# Designing a minibinder against a RinA family regulator

A tryptophan on the last helix of the target was the landmark of this site, with hydrophobic side chains and a pair of arginines around it. The target was a RinA family phage transcriptional regulator from Leuconostoc fallax, and the binder was an 88-residue miniprotein. All structures and binding verdicts here were computed, and none was checked by experiment.

Target sequence: MADKIDAVLRDYFTGALDLKIIQRKRELDSVGSTDENVGGGRAQNKHTRPLDDMLIRYESDYELQALFRQRRIMKEWLSSGVCDKETNEILKLHYGKKYTWDKISNELFIGRNTAIRKRNWFKRVLAVQM

Starting binder: MDEEEKEDIEEFVEELEKLLKAVKERIESMSDSEILAILAAIFQIVGAMLDDDEDDEIYEAKEEAGVEFYKKVMELLDEKRKKKGKKQ

Modelled complex:
Amino acid sequence: MADKIDAVLRDYFTGALDLKIIQRKRELDSVGSTDENVGGGRAQNKHTRPLDDMLIRYESDYELQALFRQRRIMKEWLSSGVCDKETNEILKLHYGKKYTWDKISNELFIGRNTAIRKRNWFKRVLAVQM
Amino acid sequence: MDEEEKEDIEEFVEELEKLLKAVKERIESMSDSEILAILAAIFQIVGAMLDDDEDDEIYEAKEEAGVEFYKKVMELLDEKRKKKGKKQ
Repeated sequence: MADKIDAVLRDYFTGALDLKIIQRKRELDSVGSTDENVGGGRAQNKHTRPLDDMLIRYESDYELQALFRQRRIMKEWLSSGVCDKETNEILKLHYGKKYTWDKISNELFIGRNTAIRKRNWFKRVLAVQM
Repeated sequence: MDEEEKEDIEEFVEELEKLLKAVKERIESMSDSEILAILAAIFQIVGAMLDDDEDDEIYEAKEEAGVEFYKKVMELLDEKRKKKGKKQ
């Protein structure tokens, strides 16, 4: 399937991955807000859950942790120079700017097949880590 | 796929096996940051070994071998991490 890895790469290069993380945190914060209404006895106007309770909720949420892992792996590979510059640029143009393979080939002065194969190799290695 | 093409794939696999041996020999003394750097170096080395001009069938066989090699490296890392974080 085209699949989970393509979606993660698009999310990273378009900024959507950070937005998904923010949205999931808000969803988890809403669970905490609901708990304030069941406090019983006297209402706690400034009911604050200890920071530790919030962090435990985040750390135990499988979906949020998967998003954090995705972002960490992307930054390590694409921001720290781990991925070669040519592959990195191919990925930026393809997933971030949504260029066709012909346009990438012309922009980077590489064969069209070369660009596709370099993207595919990165995808295969990324899939092993995720 | 003819005999020459099969030999080419076998030579590629042999080079990957040499890389795996080198990783096995060093992995126990590596820190976590060194391990990430080695994974990156392996990505670039194996990527450079893949010939962009080859027919799809041969390229895909080599790519698959590269993925299987990478999986073996990740298994070594998982075993190391289990020993570290371990058996409680």

That tryptophan was W121. The binder's helix 2 lay against it and the target's V82 loop, helix 3 ran along the target's R124, V125 and V128, and the acidic loop between those helices met the target's R117. Each mutant was made from, and compared with, the best design up to that point, called the parent sequence below.

## The binder's helices around W121

G66W was expected to weaken binding severely. The binder's G66, in helix 3, had only grazed the target's W121, and with tryptophan there the complex could not be modelled with confidence. Glycine has no side chain, so a light contact may have concealed a very tight space.

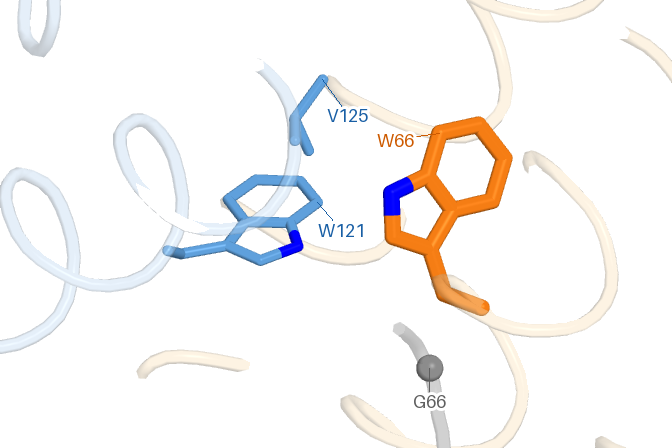
G66W near the target's W121 and V125, with the old side chain in gray, the new one in orange and target residues in blue. These views use one predicted model apiece and draw its polar contacts as dashes; the discussion ignores those that don't recur across predictions.

F43L probably impaired binding, and badly. The binder's F43, in helix 2, had nestled among the target's W77, C83, W121, F122 and V125, with a backbone hydrogen bond to W121. Leucine kept all of this except the C83 contact. Such a small change hardly explained the drop, but leucine may have filled this aromatic pocket less well than a flat ring.

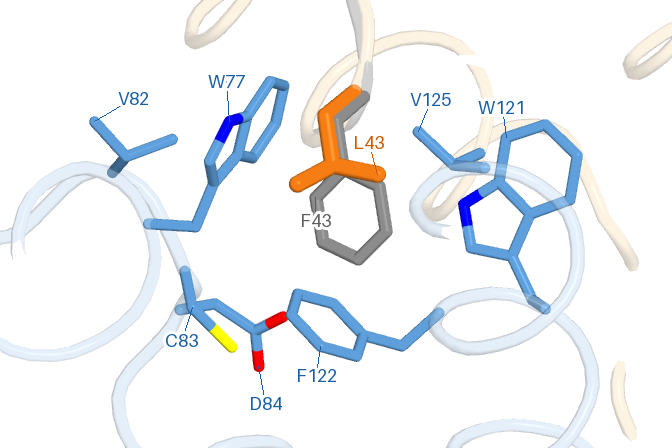
F43L among the target's W77, V82, C83, D84, W121, F122 and V125.

For G66V, the predicted effect on affinity was strongly detrimental. Valine is far smaller than tryptophan, yet it too left no reliable model of the complex. Together these mutants suggested little room where the binder's glycine passed the target's W121.

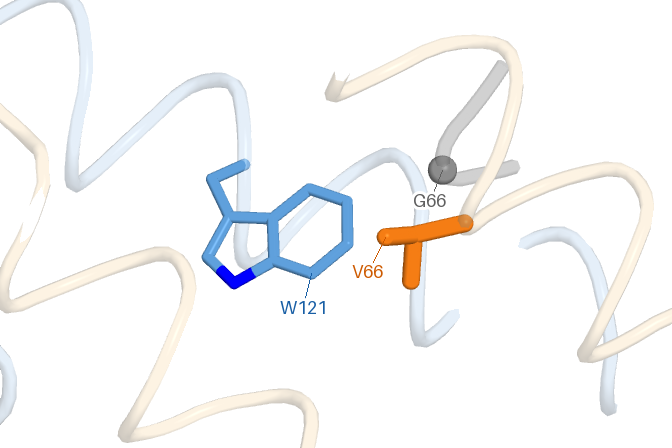
G66V beside the target's W121.

## The loop facing R117

With D55W, the binder likely ranked far below the parent sequence. The loop aspartate had only brushed the target's R117, whereas tryptophan rested against it. The binder's L50 also gained packing and a backbone hydrogen bond there, and its Q44 traded a hydrogen bond to the target's V82 backbone for contact with D84. However, binder D52 lost target T114, and binder E54 lost its backbone hydrogen bond to R117. The bulky ring may have disturbed the loop's fit.

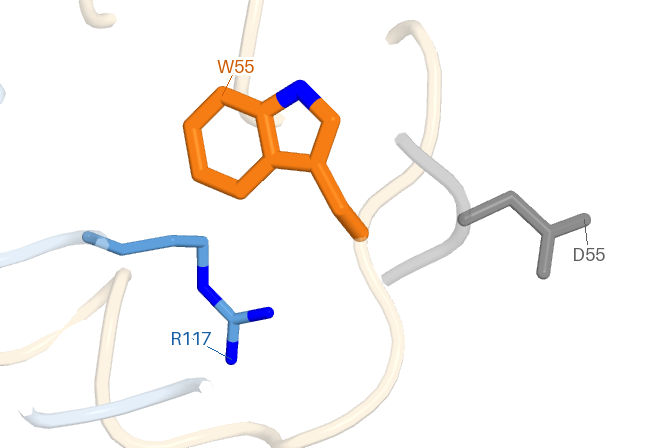
D55W beside the target's R117.

D53W was expected to leave binding about as it was. Aspartate and tryptophan both made only glancing contact with the target's R117, so this binder loop position apparently had room for a ring but no use for it. The parent sequence was retained.

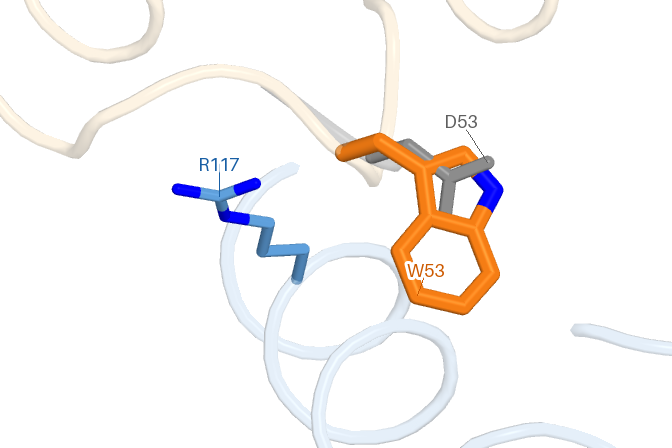
D53W near the target's R117.

## The pocket between W77 and W121

F43N probably impaired binding. Asparagine gave up the ring's hydrophobic contacts and hydrogen-bonded to the target's W121 and V82 backbone, while the binder's Q44 lost its own bond to that backbone. The new polar contacts may explain why the penalty was milder than with leucine, but they did not appear to replace an aromatic ring.

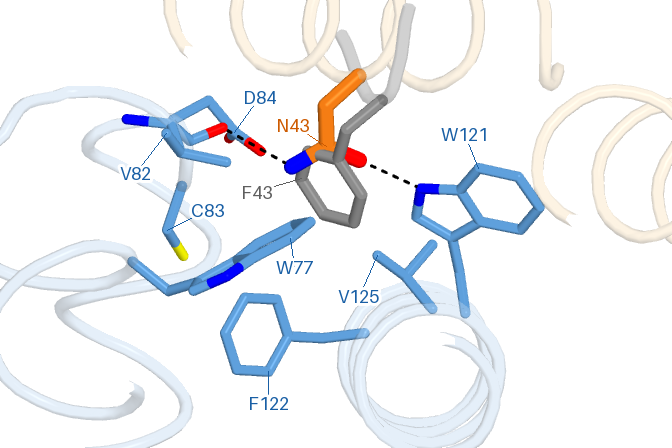
F43N with the target's W77, V82, C83, D84, W121, F122 and V125.

For F43Y, the predicted effect on affinity was beneficial. Tyrosine kept the packing with the target's W77, W121, F122 and V125, and the backbone hydrogen bond to W121, while adding a hydrogen bond to D84. Like leucine it lost C83, so that contact alone could not account for the leucine result. A ring with a polar tip seemed to suit a hydrophobic pocket edged by aspartate, and F43Y entered the parent sequence.

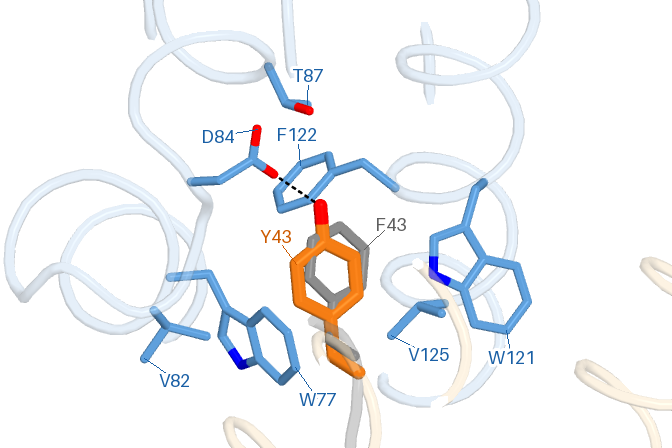
F43Y among the target's W77, V82, D84, T87, W121, F122 and V125.

## Along the R117 to W121 face

With D53A, the binder likely ranked below the parent sequence. Alanine skimmed the target's R117 just as aspartate had, and the changes lay elsewhere. Binder D51 gained a salt bridge to target K118, and binder Y59 a hydrogen bond to the R117 backbone. Meanwhile binder D52 lost its hold on T114 and R117, and Y43 its bond to target D84. Since tryptophan had been tolerated, a shift in the loop seemed a better explanation than the lost charge.

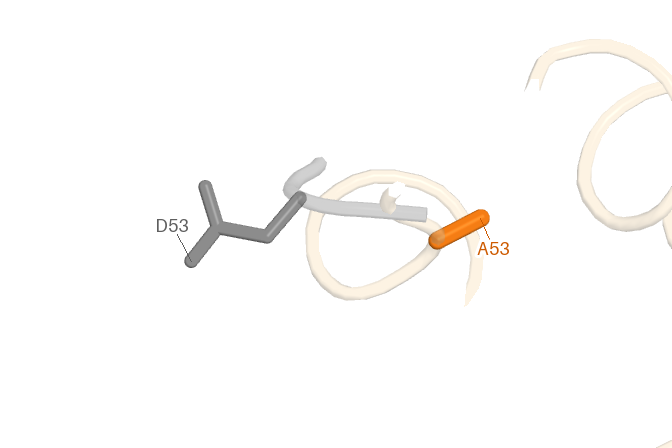
D53A, with the old binder laid onto the new pose and no target residue close enough to be drawn.

Y59F was expected to weaken binding. Either ring in binder helix 3 lay against the target's R117, so the local contacts did not explain the result. Farther off, the binder's Y43 lost its hydrogen bonds to target D84 and W121, although it picked up V82, and binder Q44 bonded to the target's G81 backbone. The missing hydroxyl may have subtly affected how the binder sat.

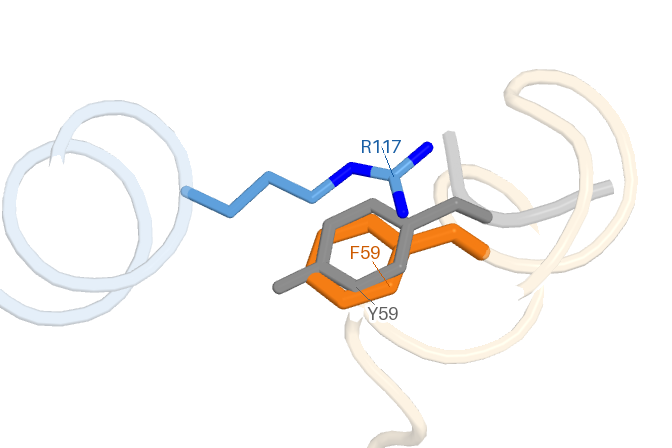
Y59F against the target's R117.

V46S probably impaired binding. Valine in binder helix 2 had pressed against the target's W121, which serine scarcely reached. Binder L36 also lost target E76, and Y43 lost its hydrogen bonds to D84 and W121. New contacts from Y43 to target C83 and from Q44 to the target's G81 backbone did not compensate. A small polar group was presumably poor cover for the tryptophan ring.

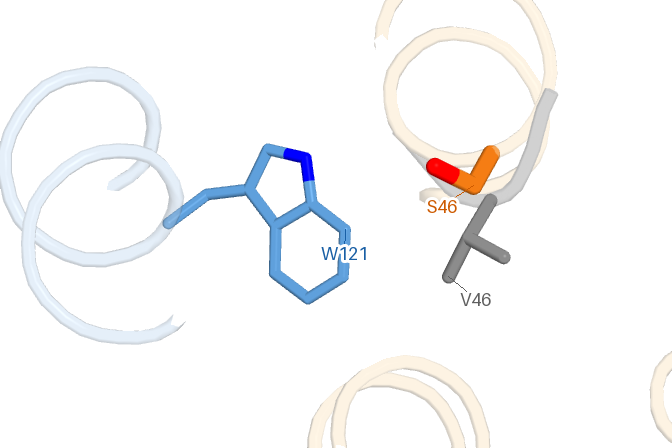
V46S beside the target's W121.

## Helix 3 and the target's C-terminal helix

For Y70F, the predicted effect on affinity was beneficial. The binder's tyrosine had contacted the target's V125 and V128, whereas phenylalanine contacted W121 and V125. Without a hydroxyl, the ring may have settled more easily into the hydrophobic center. Binder Y43 regained target C83, and Q44 met D84. The gain came even though Y43 lost its hydrogen bonds to D84 and W121, and binder R81 came close to the like-charged target R72. Those bonds were evidently dispensable here, and the parent sequence became F43Y/Y70F.

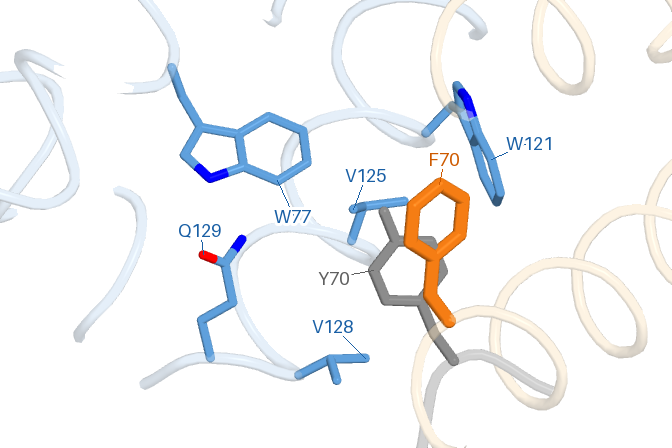
Y70F with the target's W77, W121, V125, V128 and Q129.

With E63D, the binder likely ranked below the parent sequence. Aspartate preserved the glutamate's contacts with the target's W121 and R124, including the salt bridge to R124, but the binder's neighboring E64 lost its bridge to that arginine. The longer side chain may have held R124 where both acids could reach it.

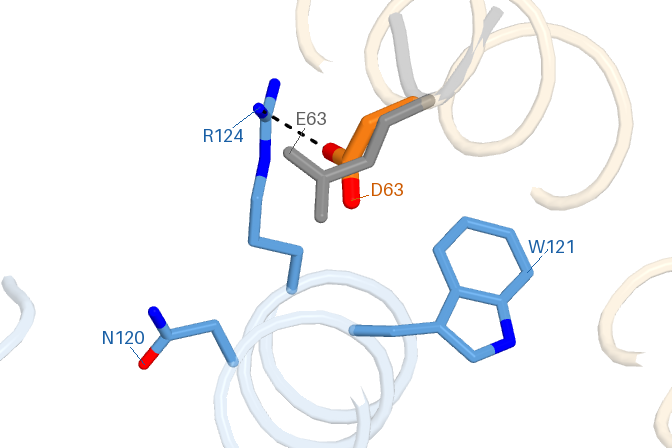
E63D near the target's N120, W121 and R124.

M74F was expected to improve binding. Like methionine, the new ring in helix 3 lay against the target's V128 and Q129, and the binder's L39 now reached target W77. A broader, more rigid side chain may have tightened this end of the hydrophobic patch. The parent sequence became F43Y/Y70F/M74F.

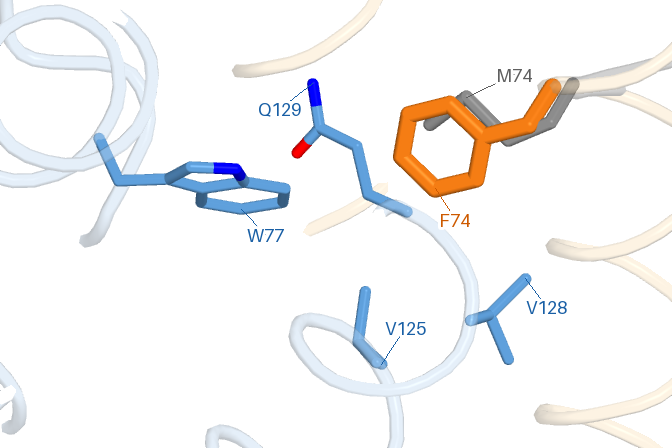
M74F with the target's W77, V125, V128 and Q129.

## The loop beside W121 and R117

L50M probably made no difference to binding. Both side chains rested against the target's W121 from the binder's loop, suggesting that either medium-sized hydrophobic residue could do the job. Leucine stayed in the parent sequence.

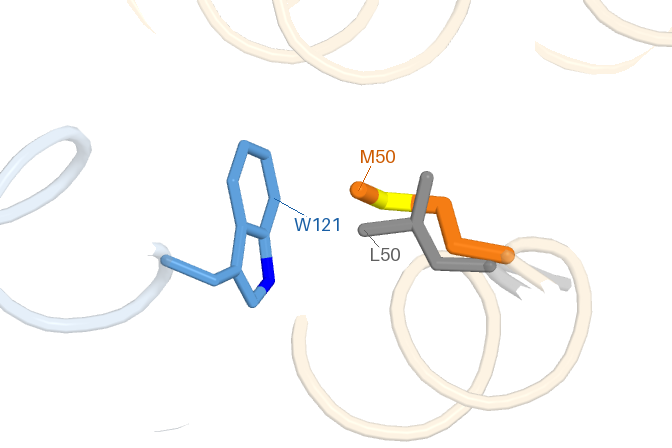
L50M beside the target's W121.

For D55E, no real effect on affinity was expected. Glutamate kept the charge and the same marginal contact with the target's R117. Unlike tryptophan, this modest extension left the binder loop's contacts intact, but it added nothing and was not carried forward.

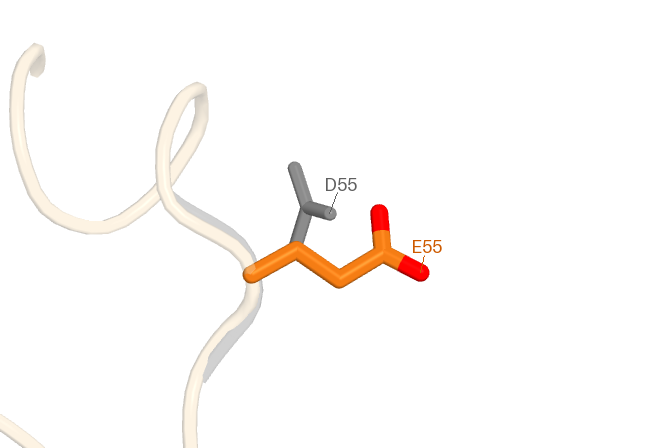
D55E, with no target residue close enough to be drawn.

## The hydrophobic center and the D84 rim

With Y43V, the binder likely ranked far below the parent sequence. Valine touched the target's W77 and V82 but no longer reached C83, W121, F122 or V125. Binder L36 and L39 lost target E76 and W77 respectively, although binder F74 gained W77. The short side chain presumably left the pocket underfilled, in keeping with the earlier replacements that lacked a ring.

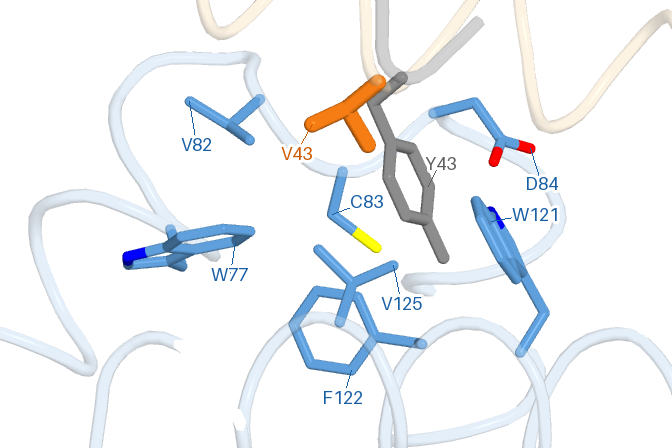
Y43V among the target's W77, V82, C83, D84, W121, F122 and V125.

F70L was expected to weaken binding sharply. Leucine still contacted the target's W121 and V125. Binder F74 even gained target W77 and V125, and Q44 bonded to the target's V82 backbone, so the contacts alone did not explain the loss. As at binder position 43, the size and flat shape of a ring may have mattered more than which residues it touched.

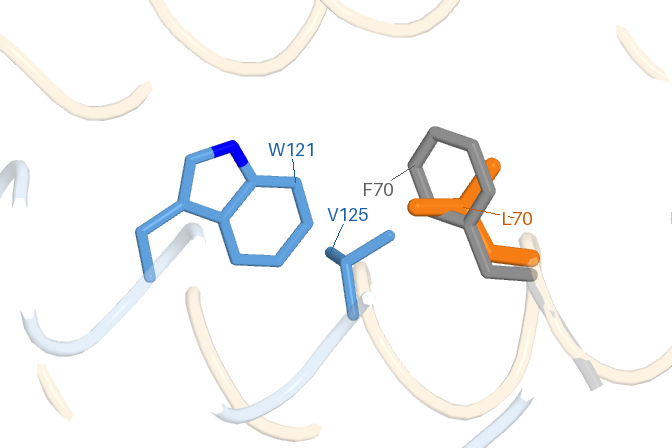
F70L against the target's W121 and V125.

Q44N probably made no difference to binding. Glutamine in binder helix 2 had leaned on the target's D84, and the shorter asparagine almost lost touch with it. That rim contact seemed to contribute little, and glutamine was kept.

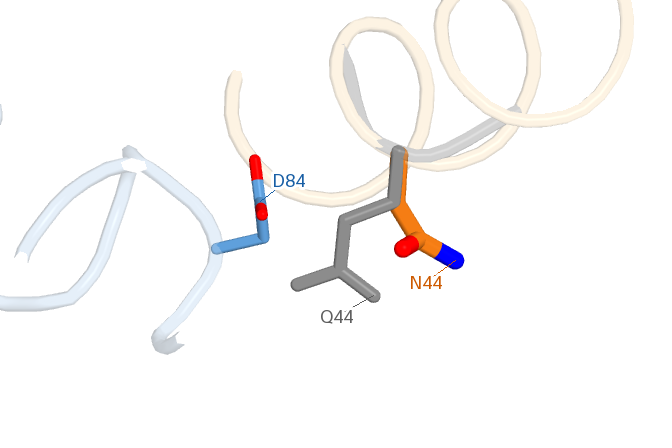
Q44N near the target's D84.

## What this target wants from a binder

The best design was F43Y/Y70F/M74F, which had a confidently modelled interface and was predicted to bind far better than the starting design.

Final binder: MDEEEKEDIEEFVEELEKLLKAVKERIESMSDSEILAILAAIYQIVGAMLDDDEDDEIYEAKEEAGVEFFKKVFELLDEKRKKKGKKQ

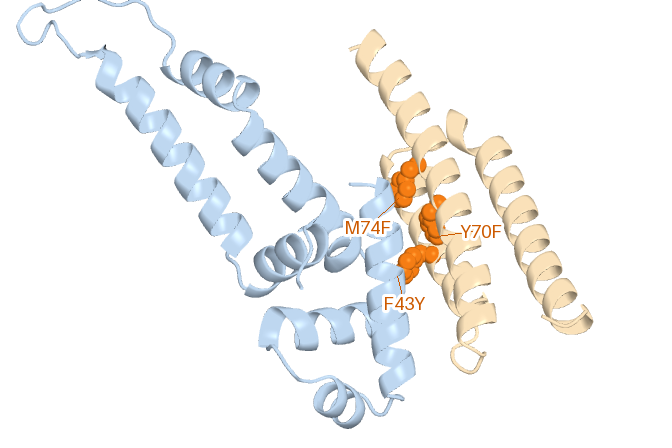
The whole final complex, with the target in pale blue, the binder in pale orange and the side chains that differ from the start as orange spheres.

The predictions favored aromatic rings over the target's W77, W121, F122, V125 and V128 surface. Tyrosine did best at binder position 43 and phenylalanine at 70, while phenylalanine beat methionine at 74. Around the target's W121, they favored valine at binder position 46, leucine or methionine at 50, and glycine at 66.

On the polar side, the favored binder kept the full-length E63 and its neighbor E64 against the target's R124, and Y59 with its hydroxyl against R117. Binder D56 formed a salt bridge to R117, and D52 and E54 made backbone hydrogen bonds to it, though these acids were never mutated themselves. Binder position 44 accepted either amide, and 55 either acid.

The changes to avoid, by these predictions, were non-aromatic residues at binder positions 43 and 70, bulk at 66, serine at 46, alanine at 53, tryptophan at 55, phenylalanine at 59 and aspartate at 63. Extra contacts did not reliably signal better predicted binding, and well-fitting rings around the target's W121 were the more dependable guide.